The target was a MarR family winged helix-turn-helix transcriptional regulator, with the sequence: MDWQRQLNVLLKPLGLTQPQFAILAVCGWLTRDCEQITQHSIANFTGMDRMHISQIVSRLERDGLIEKRIDPQDQRANLLSLSKEGLAQLRIAMPVVEAFDTAFFVKTASRD

The starting binder was an antibody Fv: VH: QVQLQESGPGLVKPSQTLSLTCSFSGFSSDSILDGLGWIRQPSGKGLEWLAYIYFDGAAYYNPSLKSRLTISKDTSKNQVSLKITSVTAADTAVYFCARIKSGKTPYWGQGTLVTVSS VL: DIQMTQSTSSLSASVGDRVTITCRASQRINGILAWYQQKPGKAVKLLIYYASRLQSGVPSRFSGSGSGTDYTLTISSLQQEDFATYFCQQFYNLTFTFGQGTKLEIK

Computed backbone of the complex, before any changes:
Amino acid sequence: MDWQRQLNVLLKPLGLTQPQFAILAVCGWLTRDCEQITQHSIANFTGMDRMHISQIVSRLERDGLIEKRIDPQDQRANLLSLSKEGLAQLRIAMPVVEAFDTAFFVKTASRD
Amino acid sequence: QVQLQESGPGLVKPSQTLSLTCSFSGFSSDSILDGLGWIRQPSGKGLEWLAYIYFDGAAYYNPSLKSRLTISKDTSKNQVSLKITSVTAADTAVYFCARIKSGKTPYWGQGTLVTVSS
Amino acid sequence: DIQMTQSTSSLSASVGDRVTITCRASQRINGILAWYQQKPGKAVKLLIYYASRLQSGVPSRFSGSGSGTDYTLTISSLQQEDFATYFCQQFYNLTFTFGQGTKLEIK
Repeated sequence: MDWQRQLNVLLKPLGLTQPQFAILAVCGWLTRDCEQITQHSIANFTGMDRMHISQIVSRLERDGLIEKRIDPQDQRANLLSLSKEGLAQLRIAMPVVEAFDTAFFVKTASRD
Repeated sequence: QVQLQESGPGLVKPSQTLSLTCSFSGFSSDSILDGLGWIRQPSGKGLEWLAYIYFDGAAYYNPSLKSRLTISKDTSKNQVSLKITSVTAADTAVYFCARIKSGKTPYWGQGTLVTVSS
Repeated sequence: DIQMTQSTSSLSASVGDRVTITCRASQRINGILAWYQQKPGKAVKLLIYYASRLQSGVPSRFSGSGSGTDYTLTISSLQQEDFATYFCQQFYNLTFTFGQGTKLEIK
């Protein structure tokens, strides 16, 4: 069975697709280290197509899960952050994804 | 190693406010998915979650008790506190502090008994 | 609000028995369920998380299974130290609710 298709089914009741979850998770991960979050840093971390990231980020912003602000050090760039609602959604979705990934790959140890 | 220690008054009179403190140590995680929560158990009965707070300050409450509960954290002291207002005999229970990691509760304190009696 | 039901409040069994404890959720929780062991005067111990994953340090005689709304905890060969109360708990959707508990007693 297709990993992404099955995960999208599990995420649908939560109002997310797998790519949307991935963007939220990366934002949560990068933010905890006080790093500046941009679409470029998401692309570097995920390897996702830049246009696809832009579309997902715009949708997440419209849904109130991500916030954008102009980088005071570089007005050509937007800084991204999880909203309060985005962080709550990540906290709901993360156990679902972790439980699914563990069962799907049948690993003998913690994730590589 | 993870350590959790509950502290409470032991005895509280009806209508008073019950205050509980959980002191914690041994956490190496700085994940936004981590926090602490409070669970209680009346004698001979089941477990009832009360509230939990993530380390960023986001708090969640049992809806049936929400009007009486306040959870807070003091990061400088490594403490999480719970207040329960207007207590009755129904609030007599053992109160546990527990560590939350990605929604799981792998670490629990030993519990502290609180008796509500006039 | 997700309700968890453990229909059996107590079970009697002997050392060496295979024991199964069941838990039902009021809605699908997609395996976001844990099992706990409680002994009098002791801290509650996590046994199983994500319905089937064994917590570190828990003996392999414990196993969990189930999906959707129906979940089980199995002890394949009961030991003297396994007489305790067992709780299921869901942690789906930022809520925590427990089953009523199943007390496992010596026959």

The site was largely helical, centred on target residues L87 to T102, with L10 and G28 nearby. Initially, VH L33, Y54 and D56 surrounded target R91, the aspartate forming a salt bridge, while VL I32, Y50, F91 and Y92 covered a mostly nonpolar patch around target P95 and V96.

Binder residues are marked VH or VL and numbered sequentially along each chain, rather than by an antibody scheme; other residues belong to the target. All structures and effects on binding were computed, and none was measured.

## Design 1: CDR-L1 and CDR-L3

With VL I32→A and VL N93→G, predicted binding was reduced relative to the starting Fv. VL I32 had rested against P95 and V96, whereas VL N93 had only grazed I92. Shortening both may have removed useful packing, but the variant could not be placed reliably and neither replacement was tested alone.

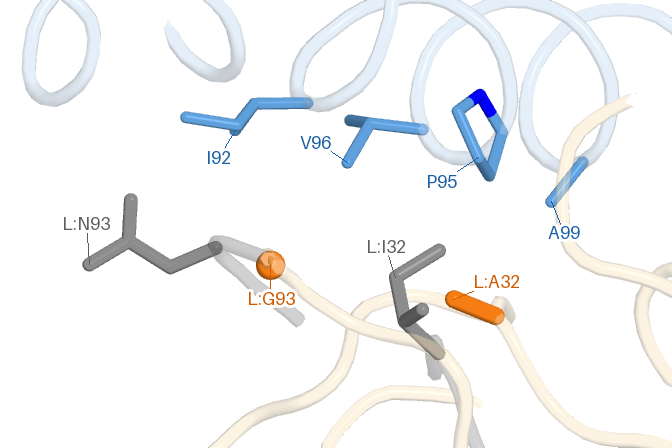
VL I32→A and VL N93→G near I92, P95 and V96, with old side chains in gray, new ones in orange and target residues in blue. The close-ups each come from a single predicted structure, whose polar contacts are dashed; the discussion ignores those that don't recur across predictions.

## Design 2: VH position 32

VH I32→M left predicted binding essentially unchanged, and the starting Fv remained the current lead. Methionine gave up packing against G28 but kept L87 and the backbone hydrogen bond to R91. A main-chain bond needs no particular side chain, which may explain the tolerance.

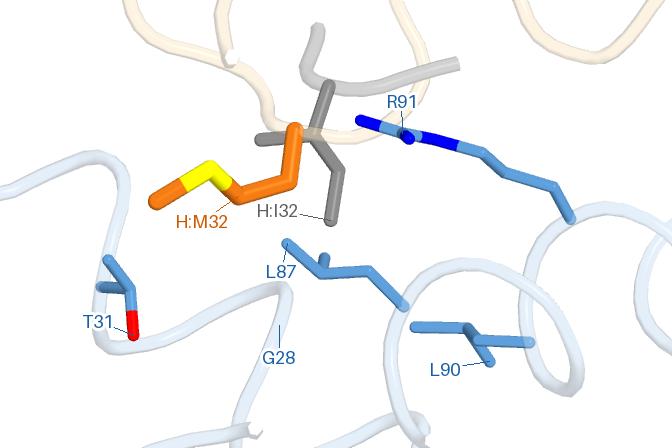
VH I32→M beside target G28, L87 and R91.

## Design 3: VL position 50

The VL Y50→I variant was expected to be a much weaker binder. The tyrosine had lain against P95, E98 and A99 and hydrogen-bonded to E98. No dependable complex emerged with isoleucine, which presumably lacked the reach and polar tip to serve this surface.

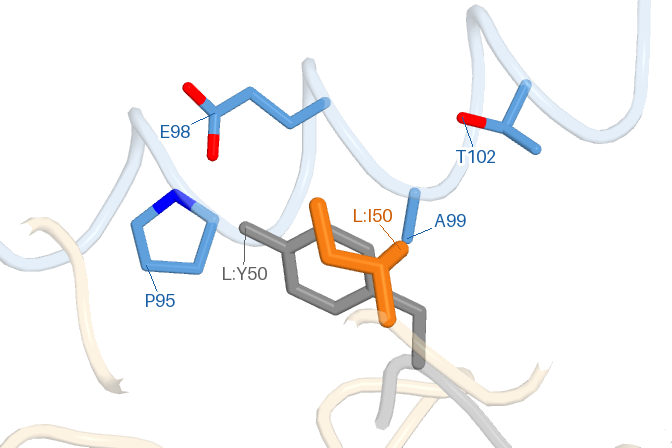
VL Y50→I with target P95, E98, A99 and T102.

## Design 4: CDR-H1, CDR-L2 and CDR-L3

Combining VH L33→Y with VL Y50→F, F91→P and L94→D greatly reduced predicted binding. The original residues had together contacted much of the helix from R91 to A99, and the variant's position was uncertain. Proline may have distorted its loop, or aspartate may have suited nonpolar I92 poorly, but the causes could not be separated.

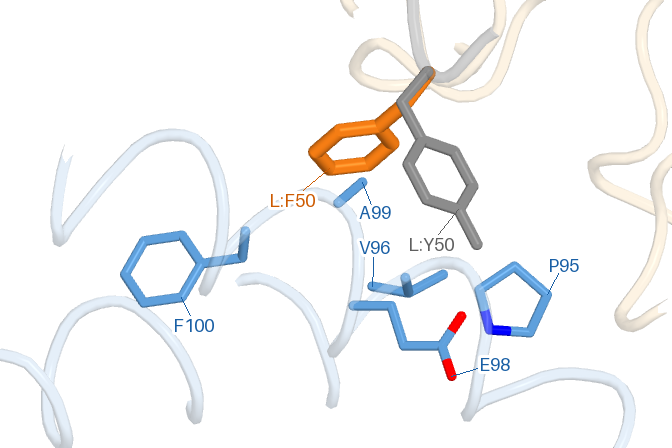
VL Y50→F, laid onto the earlier design's pose, near target P95, E98 and A99.

## Design 5: CDR-H2, CDR-H3 and CDR-L1

A design carrying VH D56→Q, Y60→F and S102→W with VL I32→F was predicted to bind far more weakly. Neutral glutamine could not reproduce the salt bridge from VH D56 to R91, and the larger rings at VH 102 and VL 32 may have crowded P95. Without a trustworthy model of the complex, both explanations remained inferences.

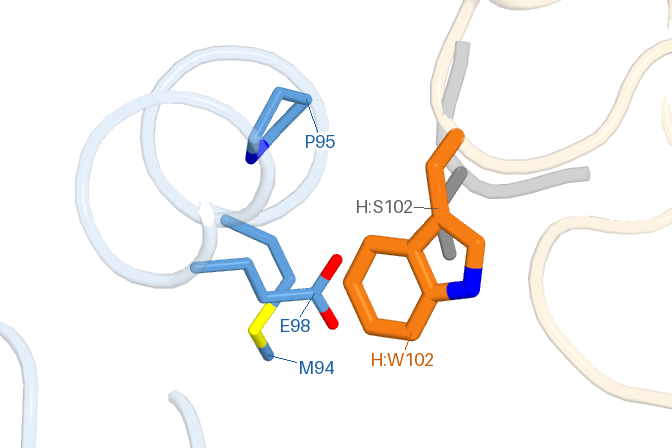
VH S102→W, superimposed on the earlier pose, beside target M94, P95 and E98.

## Design 6: CDR-H1, CDR-H2 and CDR-L2

VH I32→D, L33→E and A58→Y, together with VL R53→Y, sharply reduced predicted binding. VH I32 and L33 had supplied hydrophobic contact with L87 and M94, while the other replaced residues scarcely reached the target. No arrangement was reliably predicted, but the cost of burying carboxylates against nonpolar side chains was a plausible contributor.

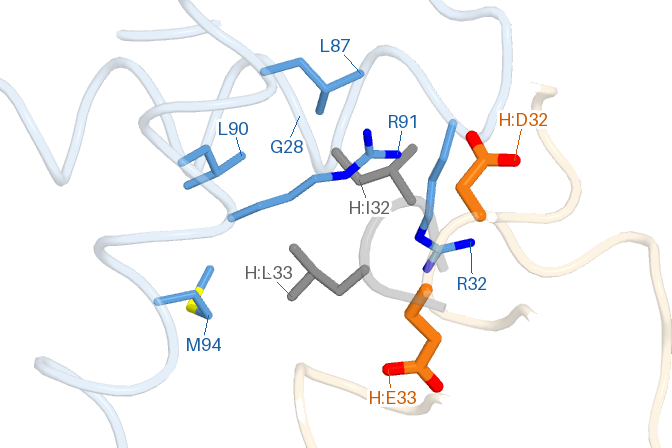
VH I32→D and VH L33→E, laid onto the earlier pose, near target L87, R91 and M94.

## Design 7: CDR-H2, CDR-L2 and CDR-L3

With VH A58→R and VL Y50→F, R53→F and L94→G, the Fv was expected to be a far weaker binder. The replacements removed the hydroxyl of VL Y50, a hydrogen-bond partner of E98, and the leucine that had leaned on R91 and I92. They also added positive charge near R91. Any of these could have mattered, and the binding geometry was unresolved.

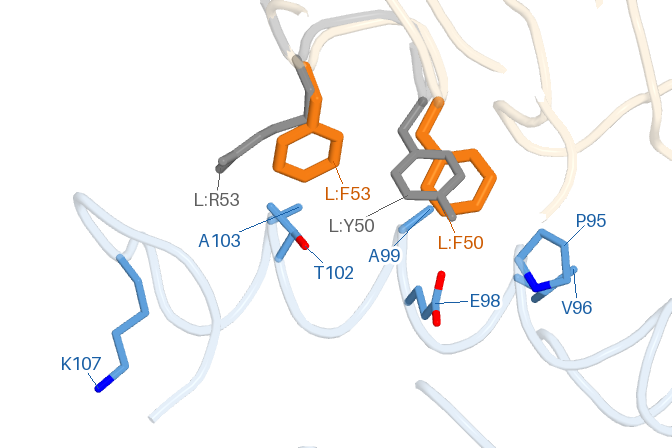
VL Y50→F and VL R53→F, overlaid on the earlier pose, with target E98, A99 and T102.

## Design 8: VH position 35

VH G35→A improved predicted binding, and this design became the current lead. Neither residue made steady contact with the target, although VH I32 now also reached L90. Alanine restricts the backbone more than glycine and may have steadied CDR-H1, an indirect effect that the contacts could not establish.

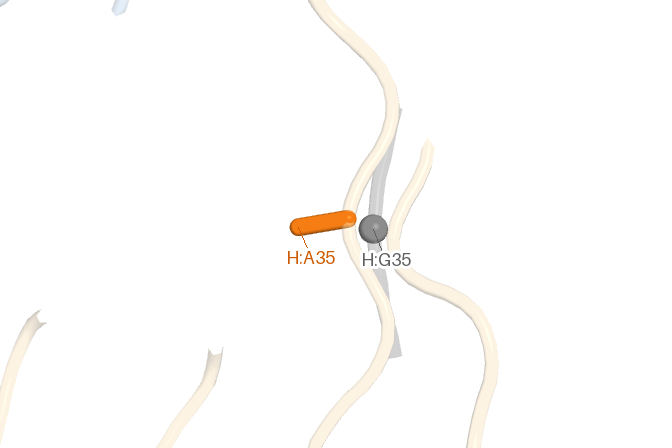
VH G35→A, with no target residue close enough to be drawn.

## Design 9: CDR-L1 and CDR-L3

After VL I32→V and VL N93→V, the Fv was predicted to bind more tightly, and both were carried forward. VL V32 preserved the packing against P95 and V96, while VL V93 settled against I92, which asparagine had hardly reached. VL N30 regained contact with L10, although VH I32 lost L90 and VL L94 lost A88. The hydrophobic pairing with I92 offered a plausible explanation, but its effect was not isolated.

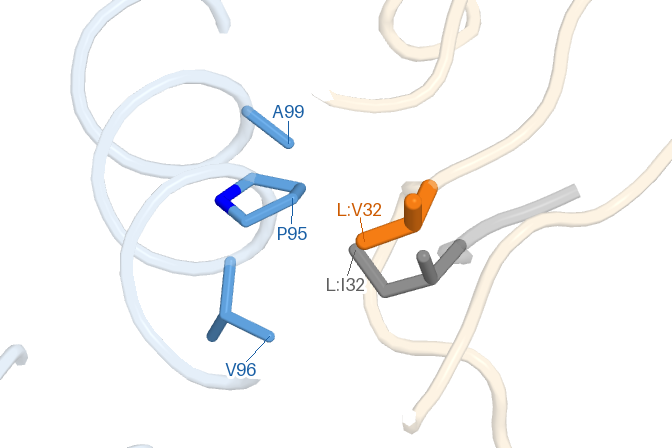
VL I32→V beside target P95, V96 and A99.

## Design 10: CDR-H1, CDR-L1 and CDR-L2

For VH D30→R and I32→F with VL G31→L and Y50→K, predicted binding was reduced. VH F32 extended its packing to L90 and M94, VL L31 met A99, and VL K50 hydrogen-bonded to T102 in place of E98. However, the salt bridge from VH D30 to target R32 disappeared, as did packing between VH L33 and R91. The added nonpolar contact apparently did not offset the other changes.

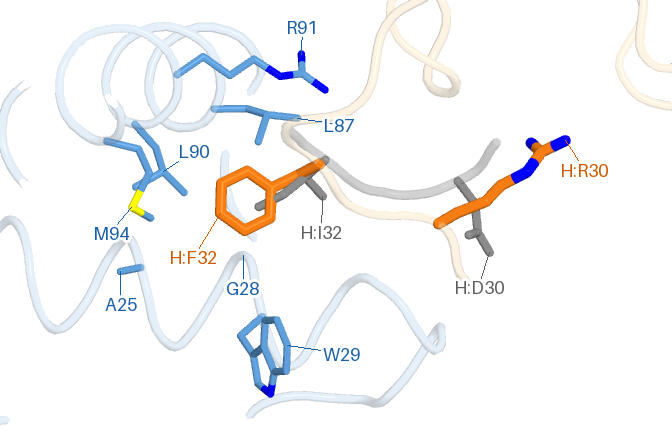
VH I32→F and VH D30→R near target G28, L87, L90 and M94.

## Design 11: CDR-H2 and CDR-H3

The design with VH F55→S, I100→L, K101→D and S102→N was expected to be a stronger binder and became the current lead. Of these positions, only VH 102 engaged the target, exchanging a hydrogen bond to E98 for packing against M94 and P95. The longer asparagine may have fitted the helix surface better, though the other replacements could have acted through loop shape or charge.

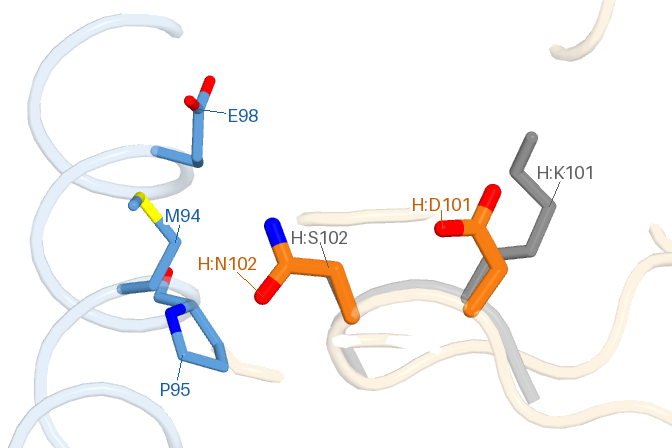
VH S102→N and VH K101→D with target M94, P95 and E98.

## Design 12: CDR-H1

VH I32→V and VH L33→I made no appreciable difference to predicted binding and were not retained. Valine kept the earlier contacts and added T31, while VH I33 held M94 and traded R91 for L90. This surface appeared to accept aliphatic side chains of several shapes.

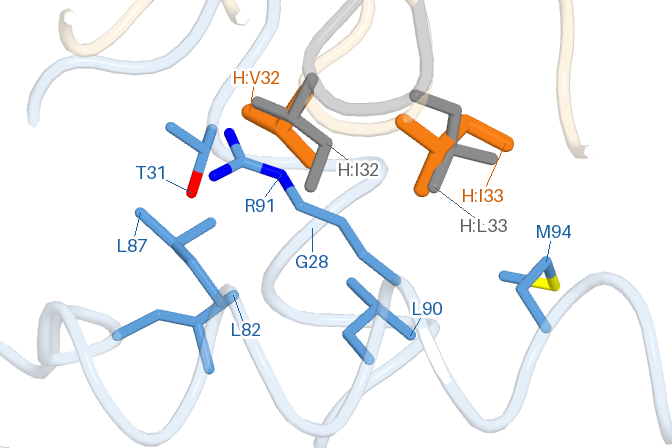
VH I32→V and VH L33→I near target T31, L87, L90 and M94.

## Design 13: CDR-H3

With VH L100→D and VH N102→S, the Fv was predicted to bind more weakly. Serine only brushed M94 and P95, where asparagine had packed, although VH L33 gained contact with L90. This was consistent with a role for the asparagine, but a new charge at VH 100, still without steady target contact, might also have disturbed the loop.

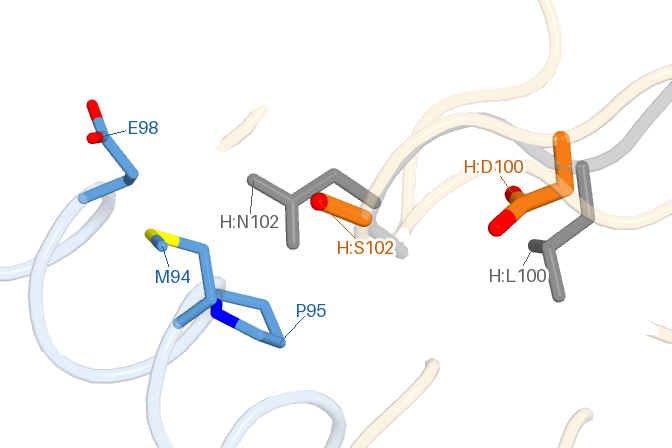
VH N102→S and VH L100→D beside target M94, P95 and E98.

## Design 14: the VH loops and CDR-L3

Introducing VH L33→W, Y54→D and N102→W with VL V93→Y greatly reduced predicted binding. All the original residues had fitted against the stretch from R91 to P95, and the variant found no convincing placement. The bulky rings may have overfilled the interface, while aspartate removed the aromatic face that had supported R91.

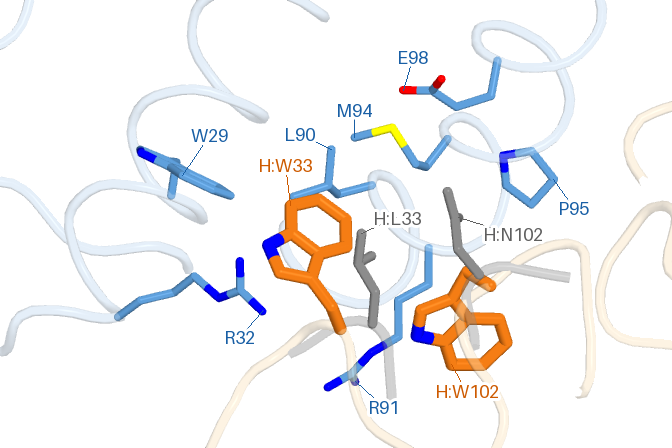
VH L33→W and VH N102→W near target R91, M94 and P95.

## Design 15: CDR-H1 and CDR-L1

Following VH D30→S and VL V32→A, predicted binding was about the same, so the current lead stood. VH D30 had by then no steady target contact to lose. VL A32 withdrew from P95 and V96 and only skimmed A99, and VL Y50 also lost P95. That packing seemed dispensable here, which cautioned against blaming the same alanine alone for design 1.

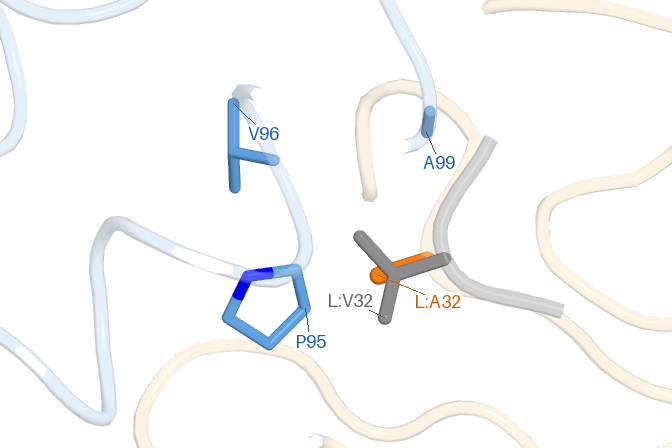
VL V32→A with target P95, V96 and A99.

## Design 16: CDR-H3 and CDR-L3

VH G103→V paired with VL L94→I gave a design predicted to bind much more weakly. Valine gained packing against P95, but VL I94 kept only I92 and released R91. Their neighbours also shifted, with VH N102 losing M94 and VL V93 losing I92. Branching close to the backbone may have displaced either loop, although the two replacements were not tested separately.

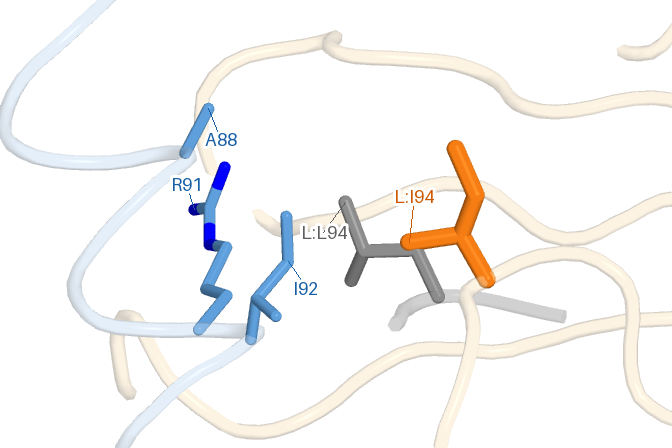
VL L94→I beside target A88, R91 and I92.

## The resulting lead

Design 11 was the best overall, with the sequence: VH: QVQLQESGPGLVKPSQTLSLTCSFSGFSSDSILDALGWIRQPSGKGLEWLAYIYSDGAAYYNPSLKSRLTISKDTSKNQVSLKITSVTAADTAVYFCARLDNGKTPYWGQGTLVTVSS VL: DIQMTQSTSSLSASVGDRVTITCRASQRINGVLAWYQQKPGKAVKLLIYYASRLQSGVPSRFSGSGSGTDYTLTISSLQQEDFATYFCQQFYVLTFTFGQGTKLEIK

It carried VH G35→A, F55→S, I100→L, K101→D and S102→N, along with VL I32→V and N93→V. It was expected to be a much stronger binder than the starting Fv, although its interface was modelled with only moderate confidence.

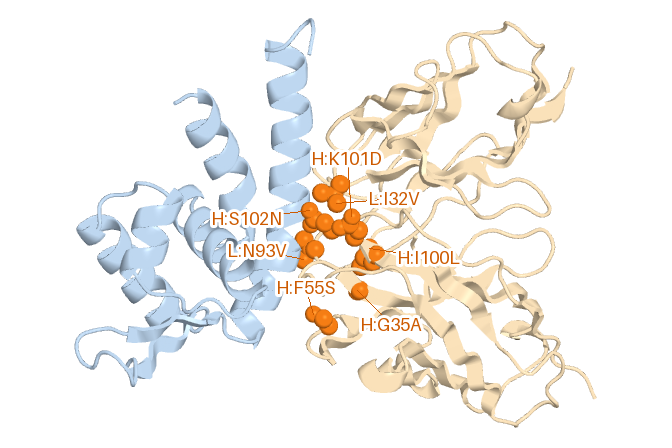
The final complex, with the target in pale blue, the binder in pale orange and side chains differing from the start as orange spheres.

The predictions favored a binder that enclosed target R91, using an acid at VH 56, an aromatic ring at VH 54, the backbone of VH 32 and leucine at VL 94. Medium-sized nonpolar side chains at VH 32 and 33 suited L87 and M94. Further along the helix, tyrosine was preferred at VL 50 over P95, E98 and A99, flanked by VL Y92 on V96 and VL R53 hydrogen-bonded to T102. Alanine was favored over glycine at VH 35, away from direct contact. Valine at VL 93 against I92 and asparagine at VH 102 against M94 and P95 were also favored, though, like several of these preferences, only on the evidence of combined replacements.

The predictions argued most directly against isoleucine at VL 50. They also disfavored combinations that placed acids at VH 32 and 33, removed the charge at VH 56, replaced VL L94 or VH G103, or brought large rings close to M94 and P95. Overall, they favored preserving the residues around R91 and filling the adjacent space with modest side chains.